Shaping a nanobody against a Salinibacterium thioesterase family protein

The target is a thioesterase family protein from an unclassified Salinibacterium, and the sequence used may be just one domain of it. The site is a patch of β-strands bordered by loops, and the binder is a 112-residue nanobody.

Target sequence: MDAYGHVNNVEILRLVEEARVRVLWRGDGSVHDVPTAVLDPGTGSTWTVVARLETEYLAQMPYLRQPIDIEVWFGAIGGASFDMSFELFSPAGLVPRVLFARASVTLVTVDAGDGRPTRIPRSYREAWADYTEEPVAFTRRSRG

Starting nanobody: EVQLVESGGGLVQAGGSLRLSCVASGIALSDLFLAWYRQPPGNERDWVATIDLLQGLYADSVKGRFTVSRDNAKNTLYLQMNSLEPEDTATYYCWDILNDIWGQGTLVTVSS

The two are predicted to dock like this:
């Protein structure tokens, strides 16, 4: 939170990371995992590293008592890399609905033991297929 | 179009050093996620090193001897190879993981 009572850019990136973890990684079993959560931090042989992160800040996010609404989906899924798109909205049920930020993350699958790049397992591709949509579109940059 | 071109290979005696270059064209190096692989004669390609945003990661067989680095101004990825051994003999390739593009390779021969 910055000095003016708004969520700063570092906190927005932390929220994107938290959403990414929830979508990709299996929890401890205390709550249900989403269908896309195929990575196992304790026993899995496949991990991910962030290759690219892009963000666009569209509106200042005030400090809110209710959790924000984050929409997450998969973009292009390559051989050893895949994209995730994020849109951060005002809390569900509040009107008007405000889009605070967009993000796109590109990840590379790697071996958990030695970090070498690995191909995305077929089972991961299958789990992610129904959640694949057009990637987030960023506002056009000014002509140089 | 995106292209990767390796260079710097050659014949070197055991204990020697070489620096390999991978020059990218058609895309900025900062937009790539790159790795070095090598293919020994008669064998499959094997991972050597990856450079991510923060640091290099290395196969156990080359740790302490090989170092990856980048020069974004020259759009070039480097592999510094020190203390070379005959088992390092291979064709060395760079791989753009995000676009799934390989270079043509550069041959390194280490004589005993």
């Amino acid at each position: 939170m910055d000095a003016y009572g708004h969520v700063n850019n570092v906190e927005i990136l932390r929220l994107v990371e938290e959403a990414r973890v929830r979508v990709l990684w299996r929890g401890d079993g205390s709550v249900h995992d989403v269908p896309t959560a195929v990575l196992d931090p304790g026993t899995g042989s496949t991990w991910t590293v962030v290759a690219r992160l892009e963000t666009e800040y569209l509106a200042q996010m005030p400090y809110l008592r209710q959790p924000i609404d984050i929409e997450v989906w998969f973009g292009a899924i390559g051989g050893a890399s895949f994209d995730m798109s994020f849109e951060l909205f005002s809390p569900a049920g509040l009107v008007p609905r405000v889009l605070f930020a967009r993000a796109s993350v590109t990840l590379v699958t790697v071996d958990a033991g030695d970090g070498r790049p690995t191909r995305i397992p077929r089972s991961y591709r299958e789990a992610w297929a129904d959640y694949t949509e057009e990637p987030v579109a960023f506002t056009r940059r000014s002509r140089g | 179009e995106v292209q990767l071109v390796e260079s710097g290979g050659g014949l070197v005696q055991a204990g020697g050093s070489l620096r390999l270059s991978c020059v990218a064209s058609g895309i900025a190096l900062s937009d790539l996620f790159l790795a070095w692989y090598r293919q020994p004669p008669g064998n499959e390609r094997d991972w050597v090193a990856t450079i991510d945003l923060l640091q290099g990661l290395y196969a156990d067989s080359v740790k302490g001897r090989f170092t990856v680095s980048r020069d974004n101004a020259k759009n070039t990825l480097y592999l510094q190879m020190n203390s070379l051994e005959p088992e390092d003999t291979a064709t060395y390739y760079c791989w753009d993981i995000l676009n799934d593009i390989w270079g043509q390779g550069t041959l390194v021969t280490v004589s005993s």

Numbering is sequential along each chain, with no antibody scheme applied. All structures and all gains or losses in binding come from computation, and none has been checked by experiment.

The target's strands contribute V49 to L53, A76, S81 to D83, T106 and V108, and its loops contribute G78 to A80, D114 to P117 and R119. Initially, the binder's F33 in CDR1 covers target V49, A51 and V108, and its framework W47 lies along D114 to P117. In CDR3, I97 meets target V108 and P117, and L98 meets A51 and T106. Each trial mutates the baseline, the best design so far, which begins as the starting nanobody.

Trial 1 combines D31E and F33V in CDR1 and is predicted to destabilize the complex strongly. D31 only grazed target R52, whereas F33 covered a hydrophobic patch. The variant cannot be placed reliably, perhaps because valine leaves much of that patch bare.

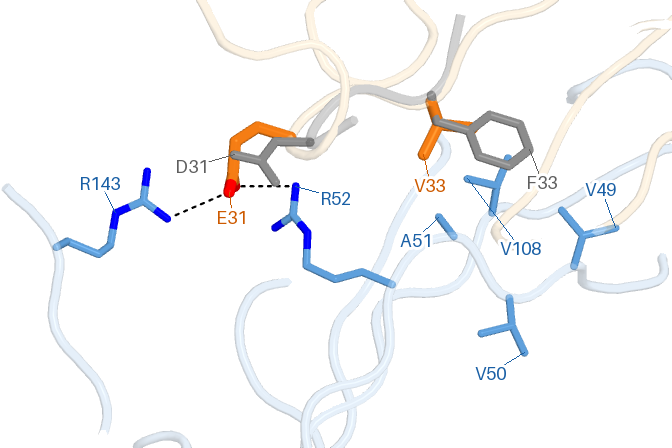
Binder F33V and D31E near target V49, A51, R52 and V108, with old side chains gray, new ones orange and target residues blue. Here and below, any dashes link polar atoms that lie close in one sampled model; the discussion ignores those that don't recur across predictions.

In trial 2, L32T in CDR1 and I97M in CDR3 bring a large predicted loss of stability. L32 had no lasting contact, while I97 rested against target V108 and P117. Flexible methionine may fit there less well in this background, but the variant's position is too uncertain to tell.

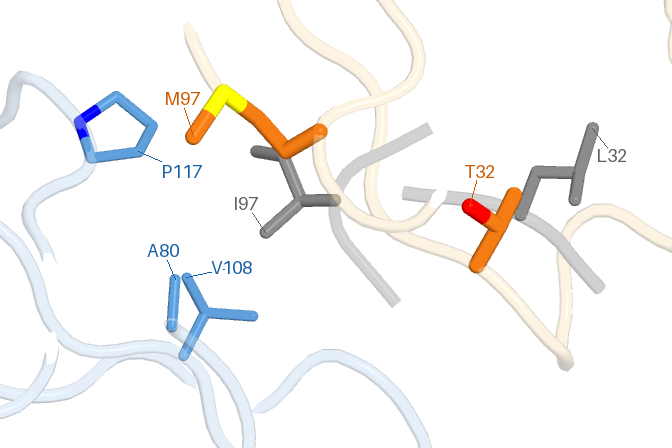
Binder I97M and L32T with target A80, V108 and P117.

Trial 3 pairs D31E with G56T in CDR2 and is predicted to stabilize the complex. A glancing contact between residue 31 and target R52 becomes a hydrogen bond involving backbone, while residue 56 still has no stable contact. Elsewhere, binder Y37 hydrogen-bonds to the backbone of target P117, W95 reaches A80, and L57 replaces W47 against G115. This suggests a small resettling that cannot be credited to either mutation alone. Both enter the baseline.

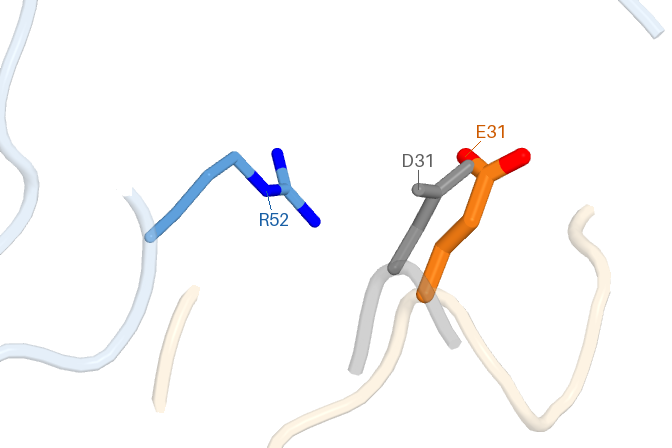
Binder D31E with target R52.

D52I in CDR2 and I97M, tested in trial 4, are predicted to destabilize the complex. D52 had no lasting contact, and I97 again gives up its fit against target V108 and P117. No dependable binding geometry emerges to explain the loss.

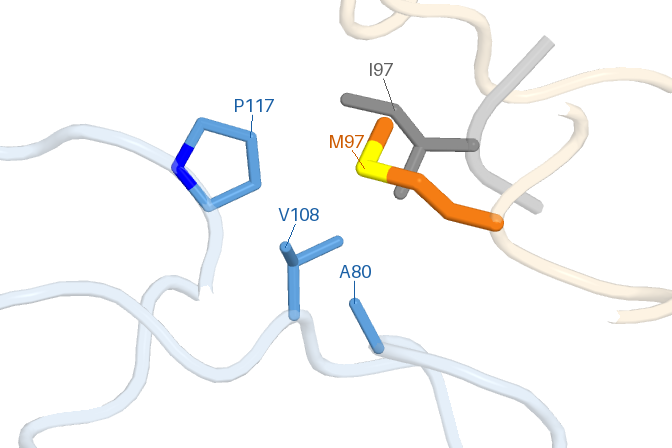
Binder I97M with target A80, V108 and P117.

Trial 5 makes W95Y and D100S in CDR3, and predicted stability falls sharply. W95 lay against target A80 and P117, and D100 brushed G79. The variant's placement is unresolved, but tyrosine offers less surface than tryptophan for bridging these loops, and serine removes a charge.

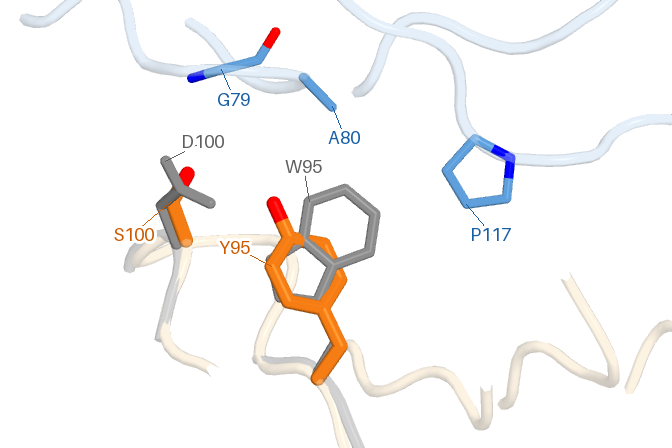
Binder W95Y and D100S, overlaid on the earlier design's pose, with target G79, A80 and P117.

For trial 6, L32T and F33V are predicted to destabilize the complex. L32 was not a regular contact, so the likelier cause is removing the ring from target V49, A51 and V108 with nothing to replace it. The model leaves the new contacts uncertain.

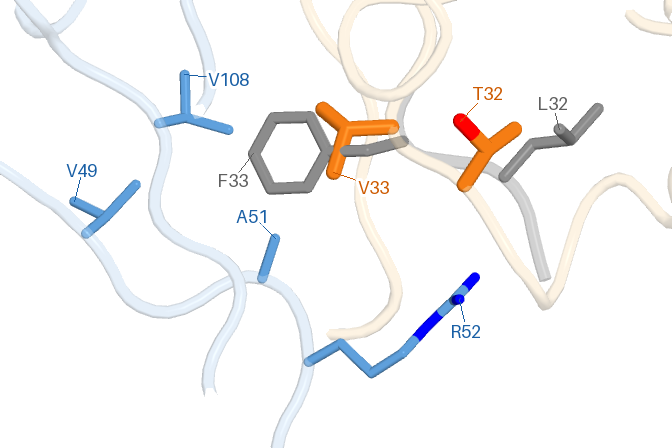
Binder F33V and L32T with target V49, A51, R52 and V108.

Trial 7 introduces Q55R and the reversion T56G in CDR2, along with I97L, and is predicted to be strongly destabilizing. Only I97 had consistent contacts, with target V108 and P117. Leucine branches differently and might fit poorly, though without a reliable structure the three effects cannot be separated.

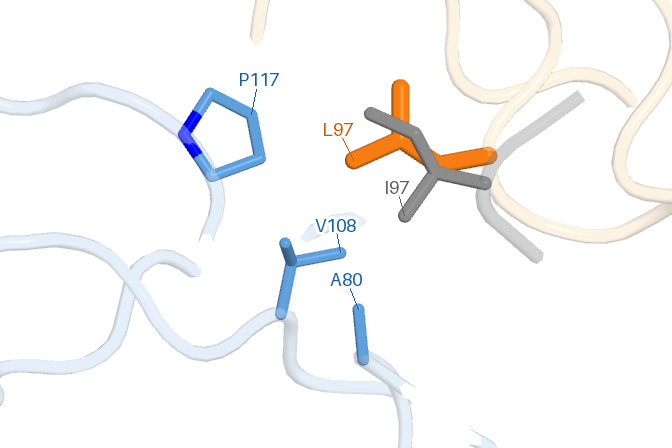
Binder I97L with target A80, V108 and P117.

With T50D in CDR2 and W95I and L98H in CDR3, trial 8 is predicted to destabilize the complex severely. T50 touched target P117, W95 touched A80 and P117, and L98 touched A51. The variant has no well-defined position. A charge, a smaller side chain and a polar ring plausibly suit these nonpolar partners badly.

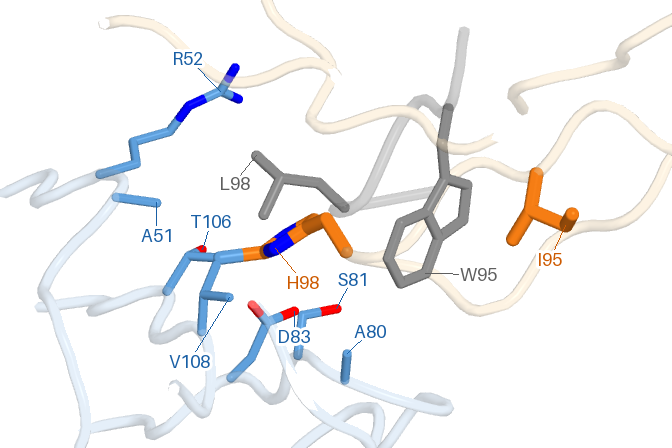
Binder L98H and W95I with target A51, R52, A80, S81, D83, T106 and V108.

Trial 9 brings together L32T, F33V and D52I, which are predicted to stabilize the complex. Where D52 had no lasting contact, I52 covers target V49, A51 and V108, the patch F33 used to occupy. V33 keeps only V108, T32 stays clear, and L98 loses A51. D52I is the sole difference from trial 6, so it is decisive in this background. Trial 4 had I52 alongside F33 and M97, which suggests that isoleucine may need the room the ring vacates. All three mutations are carried forward.

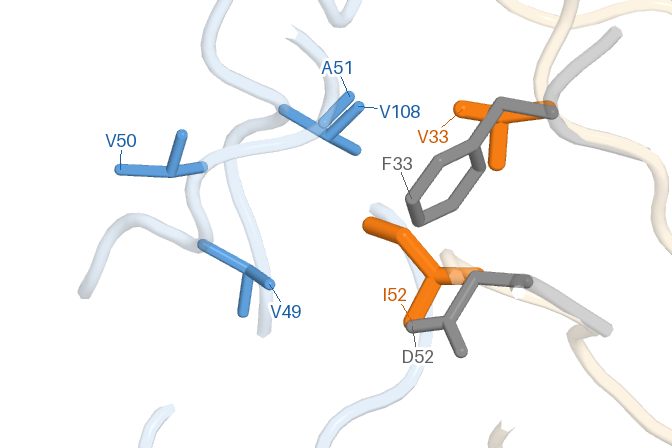
Binder F33V and D52I with target V49, V50, A51 and V108.

In trial 10, I52T and L98M are predicted to destabilize the complex. T52 retains target A51 but loses V49 and V108, while M98 touches T106 just as leucine did. Binder W47 regains G115 and T50 loses P117. The smaller, more polar residue at 52 is the likelier cause.

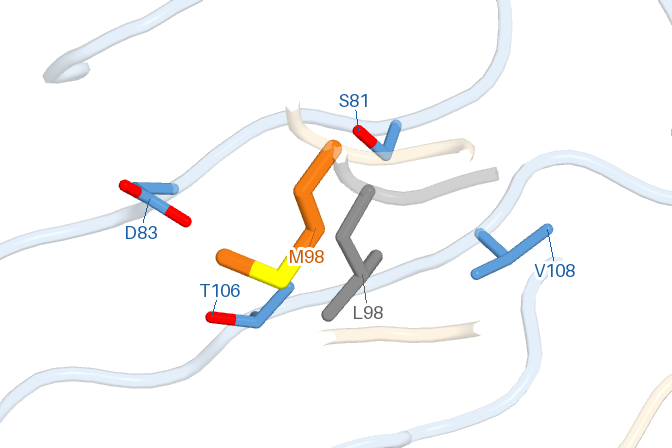
Binder L98M with target S81, D83, T106 and V108.

Trial 11 applies T50I and I52V, with a steep predicted drop in stability and no trustworthy binding geometry. Valine may be too short to span target V49, A51 and V108, or isoleucine too bulky where T50 met P117.

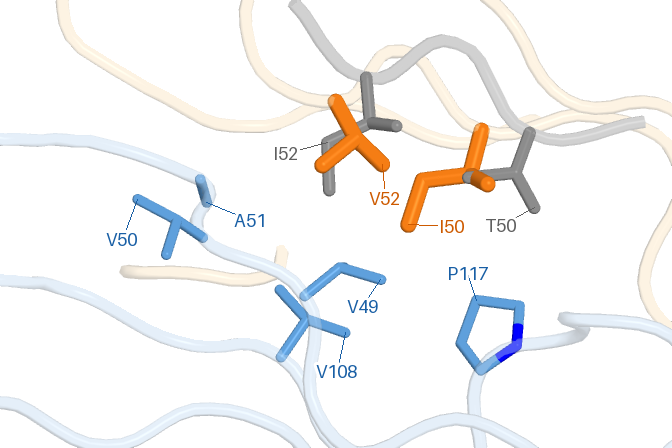
Binder I52V and T50I with target V49, V50, A51, V108 and P117.

I52V, I97F and L98V make up trial 12 and are predicted to destabilize the complex greatly. They shorten the side chains on the target's V49 patch and T106, and put a rigid ring where I97 met V108 and P117. All remain hydrophobic, so shape probably matters, although the new contacts are unresolved.

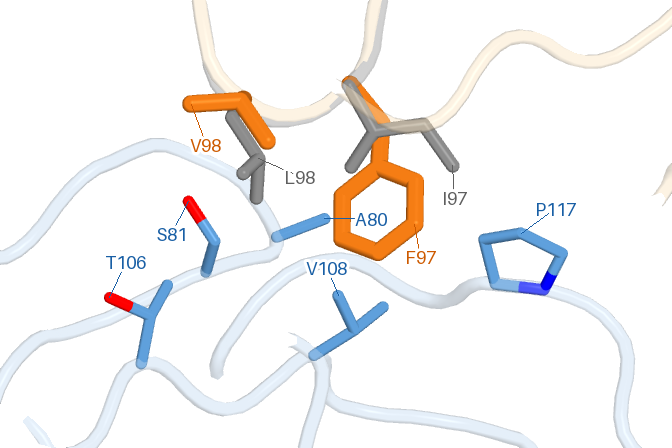
Binder I97F and L98V, overlaid on the earlier design's pose, with target A80, S81, T106, V108 and P117.

Trial 13 tests V33L and I97T, also predicted to be strongly destabilizing. L33 only skims target A51, S81 and V108, where valine sat against V108. T97 leaves V108 and P117 to lie against A80, forming backbone hydrogen bonds with G79, A80 and S81 and a further bond to S81. Binder S30 and W95 gain contacts, but D46 loses a salt bridge with target R116, W47 loses D114 and L98 loses T106. The new interactions apparently do not make up for those lost.

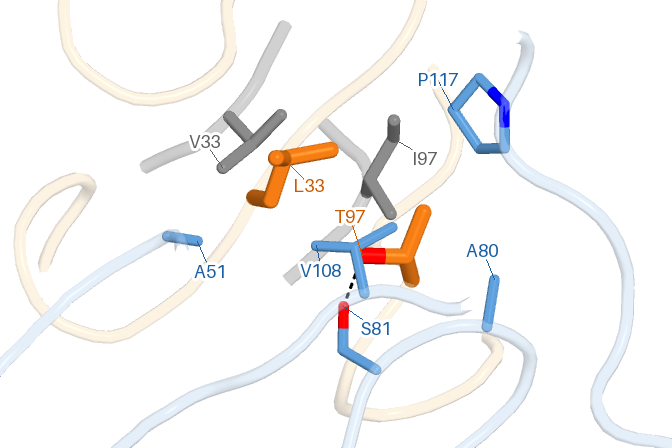
Binder I97T and V33L with target A51, A80, S81, V108 and P117.

Trial 14 combines A28P in CDR1 with the reversion I52D, and the predicted destabilization is large. A28 had no regular contact, and the variant cannot be positioned reliably. Aspartate is probably a poor substitute for isoleucine against target V49, A51 and V108, since burying a charge is costly.

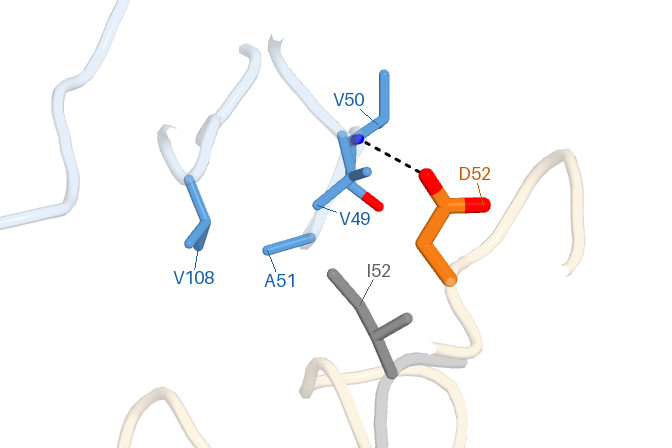
Binder I52D with target V49, V50, A51 and V108.

In trial 15, S30N and V33L in CDR1, together with I97V, are predicted to destabilize the complex heavily. S30 had no lasting contact, while V33 and I97 both met target V108. Leucine might crowd that spot and valine might fall short of P117, but no dependable structure supports either explanation.

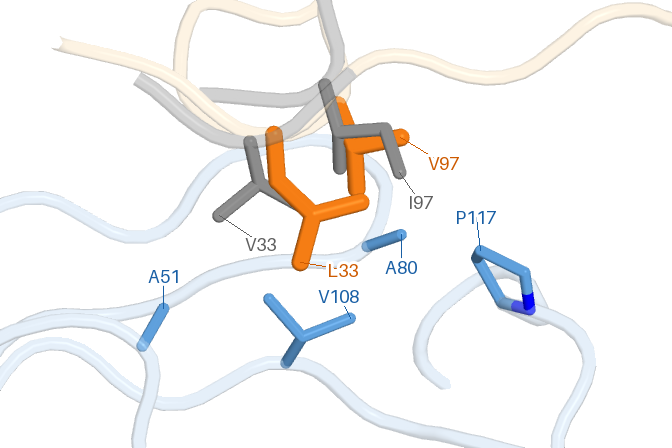
Binder I97V and V33L with target A51, A80, V108 and P117.

Trial 16 pairs A28P with I97M and is predicted to stabilize the complex. P28, like alanine, stays off the target. M97 keeps target V108 and P117, adds A80, and forms backbone hydrogen bonds with G79, A80 and S81, uniting the contacts of isoleucine with the backbone pairing seen for threonine. Binder L53 gains a backbone bond with target A51, V33 shifts from V108 to A51, W95 reaches G79 and W47 loses D114. Given trials 2 and 4, methionine seems to depend on the remodelled residues around 33 and 52, on P28, or on both. The pair joins the baseline.

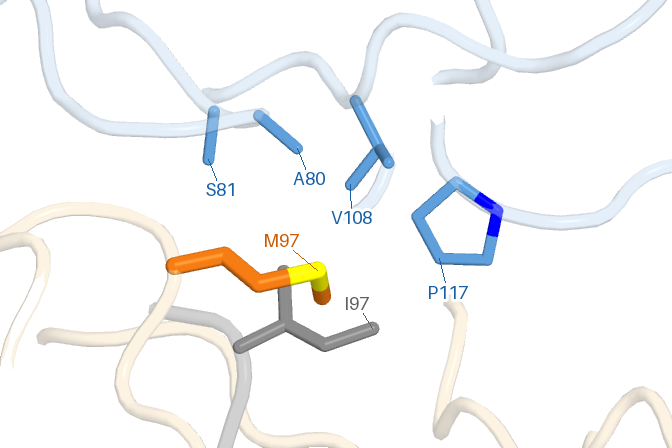
Binder I97M with target A80, S81, V108 and P117.

E31N and the reversion V33F, in trial 17, produce a large predicted destabilization. E31 lightly touched target R52 and R141, and V33 lay against A51 and T106. The variant's placement is uncertain. The restored ring may compete with I52 for space, and asparagine gives up a negative charge near the arginines.

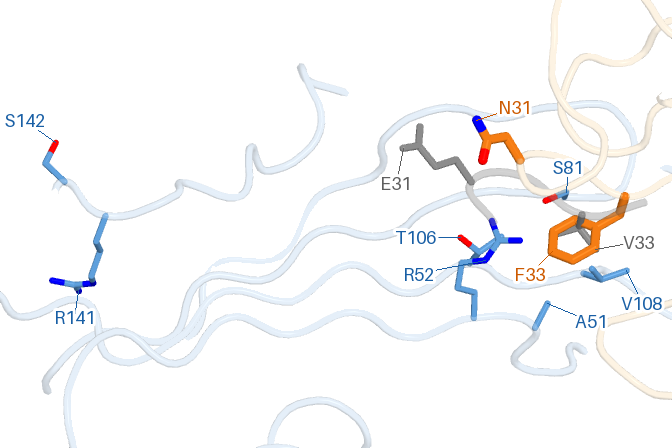
Binder V33F and E31N with target A51, R52, S81, T106, V108 and R141.

Trial 18 makes V33A and Q55G, which are predicted to stabilize the complex. A33 only brushes target A51, S81, T106 and V108, where valine pressed against A51 and T106, and residue 55 remains out of contact. Binder Y37 settles against target P117, while L53 loses its packing against A51. These contacts do not clearly explain the gain, though alanine may relieve crowding and glycine may ease the CDR2 turn. Both mutations are kept.

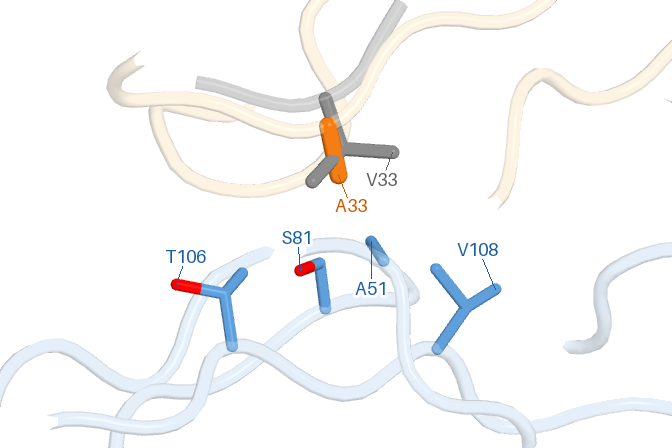
Binder V33A with target A51, S81, T106 and V108.

This variant is the best overall, with a confidently modelled interface and far better predicted binding than the start. It carries A28P, D31E, L32T, F33A, D52I, Q55G, G56T and I97M.

Final nanobody: EVQLVESGGGLVQAGGSLRLSCVASGIPLSETALAWYRQPPGNERDWVATIILLGTLYADSVKGRFTVSRDNAKNTLYLQMNSLEPEDTATYYCWDMLNDIWGQGTLVTVSS

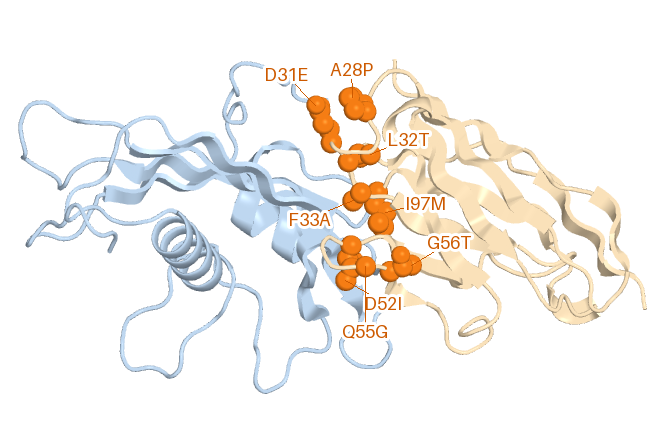
The final complex, with the target pale blue, the binder pale orange and side chains that differ from the start as orange spheres.

The predictions favor a binder that combines fitted hydrophobic side chains with backbone pairing. In CDR2, isoleucine at 52 meets target V49, while binder L53 bonds to the backbone of V50 and A51 and lies against V50 and the target's own L53. In CDR3, a long, flexible methionine at 97 reaches target A80, V108 and P117 while its backbone pairs with G79 to S81. Leucine at 98 covers A76 and S81 to D83, tryptophan at 95 spans G79, A80 and R119, and aspartate at 100 forms a salt bridge with R119. Framework aromatics complete the interface, Y37 on target P117 and W47 along G115 to P117.

Once isoleucine occupies 52, the predictions favor a small residue at 33 over leucine or phenylalanine. They argue against shorter or polar residues at 52, smaller or aromatic ones at 97, and replacing W95. Because every trial changes several residues, these preferences are best treated as a combination that depends on its neighbours.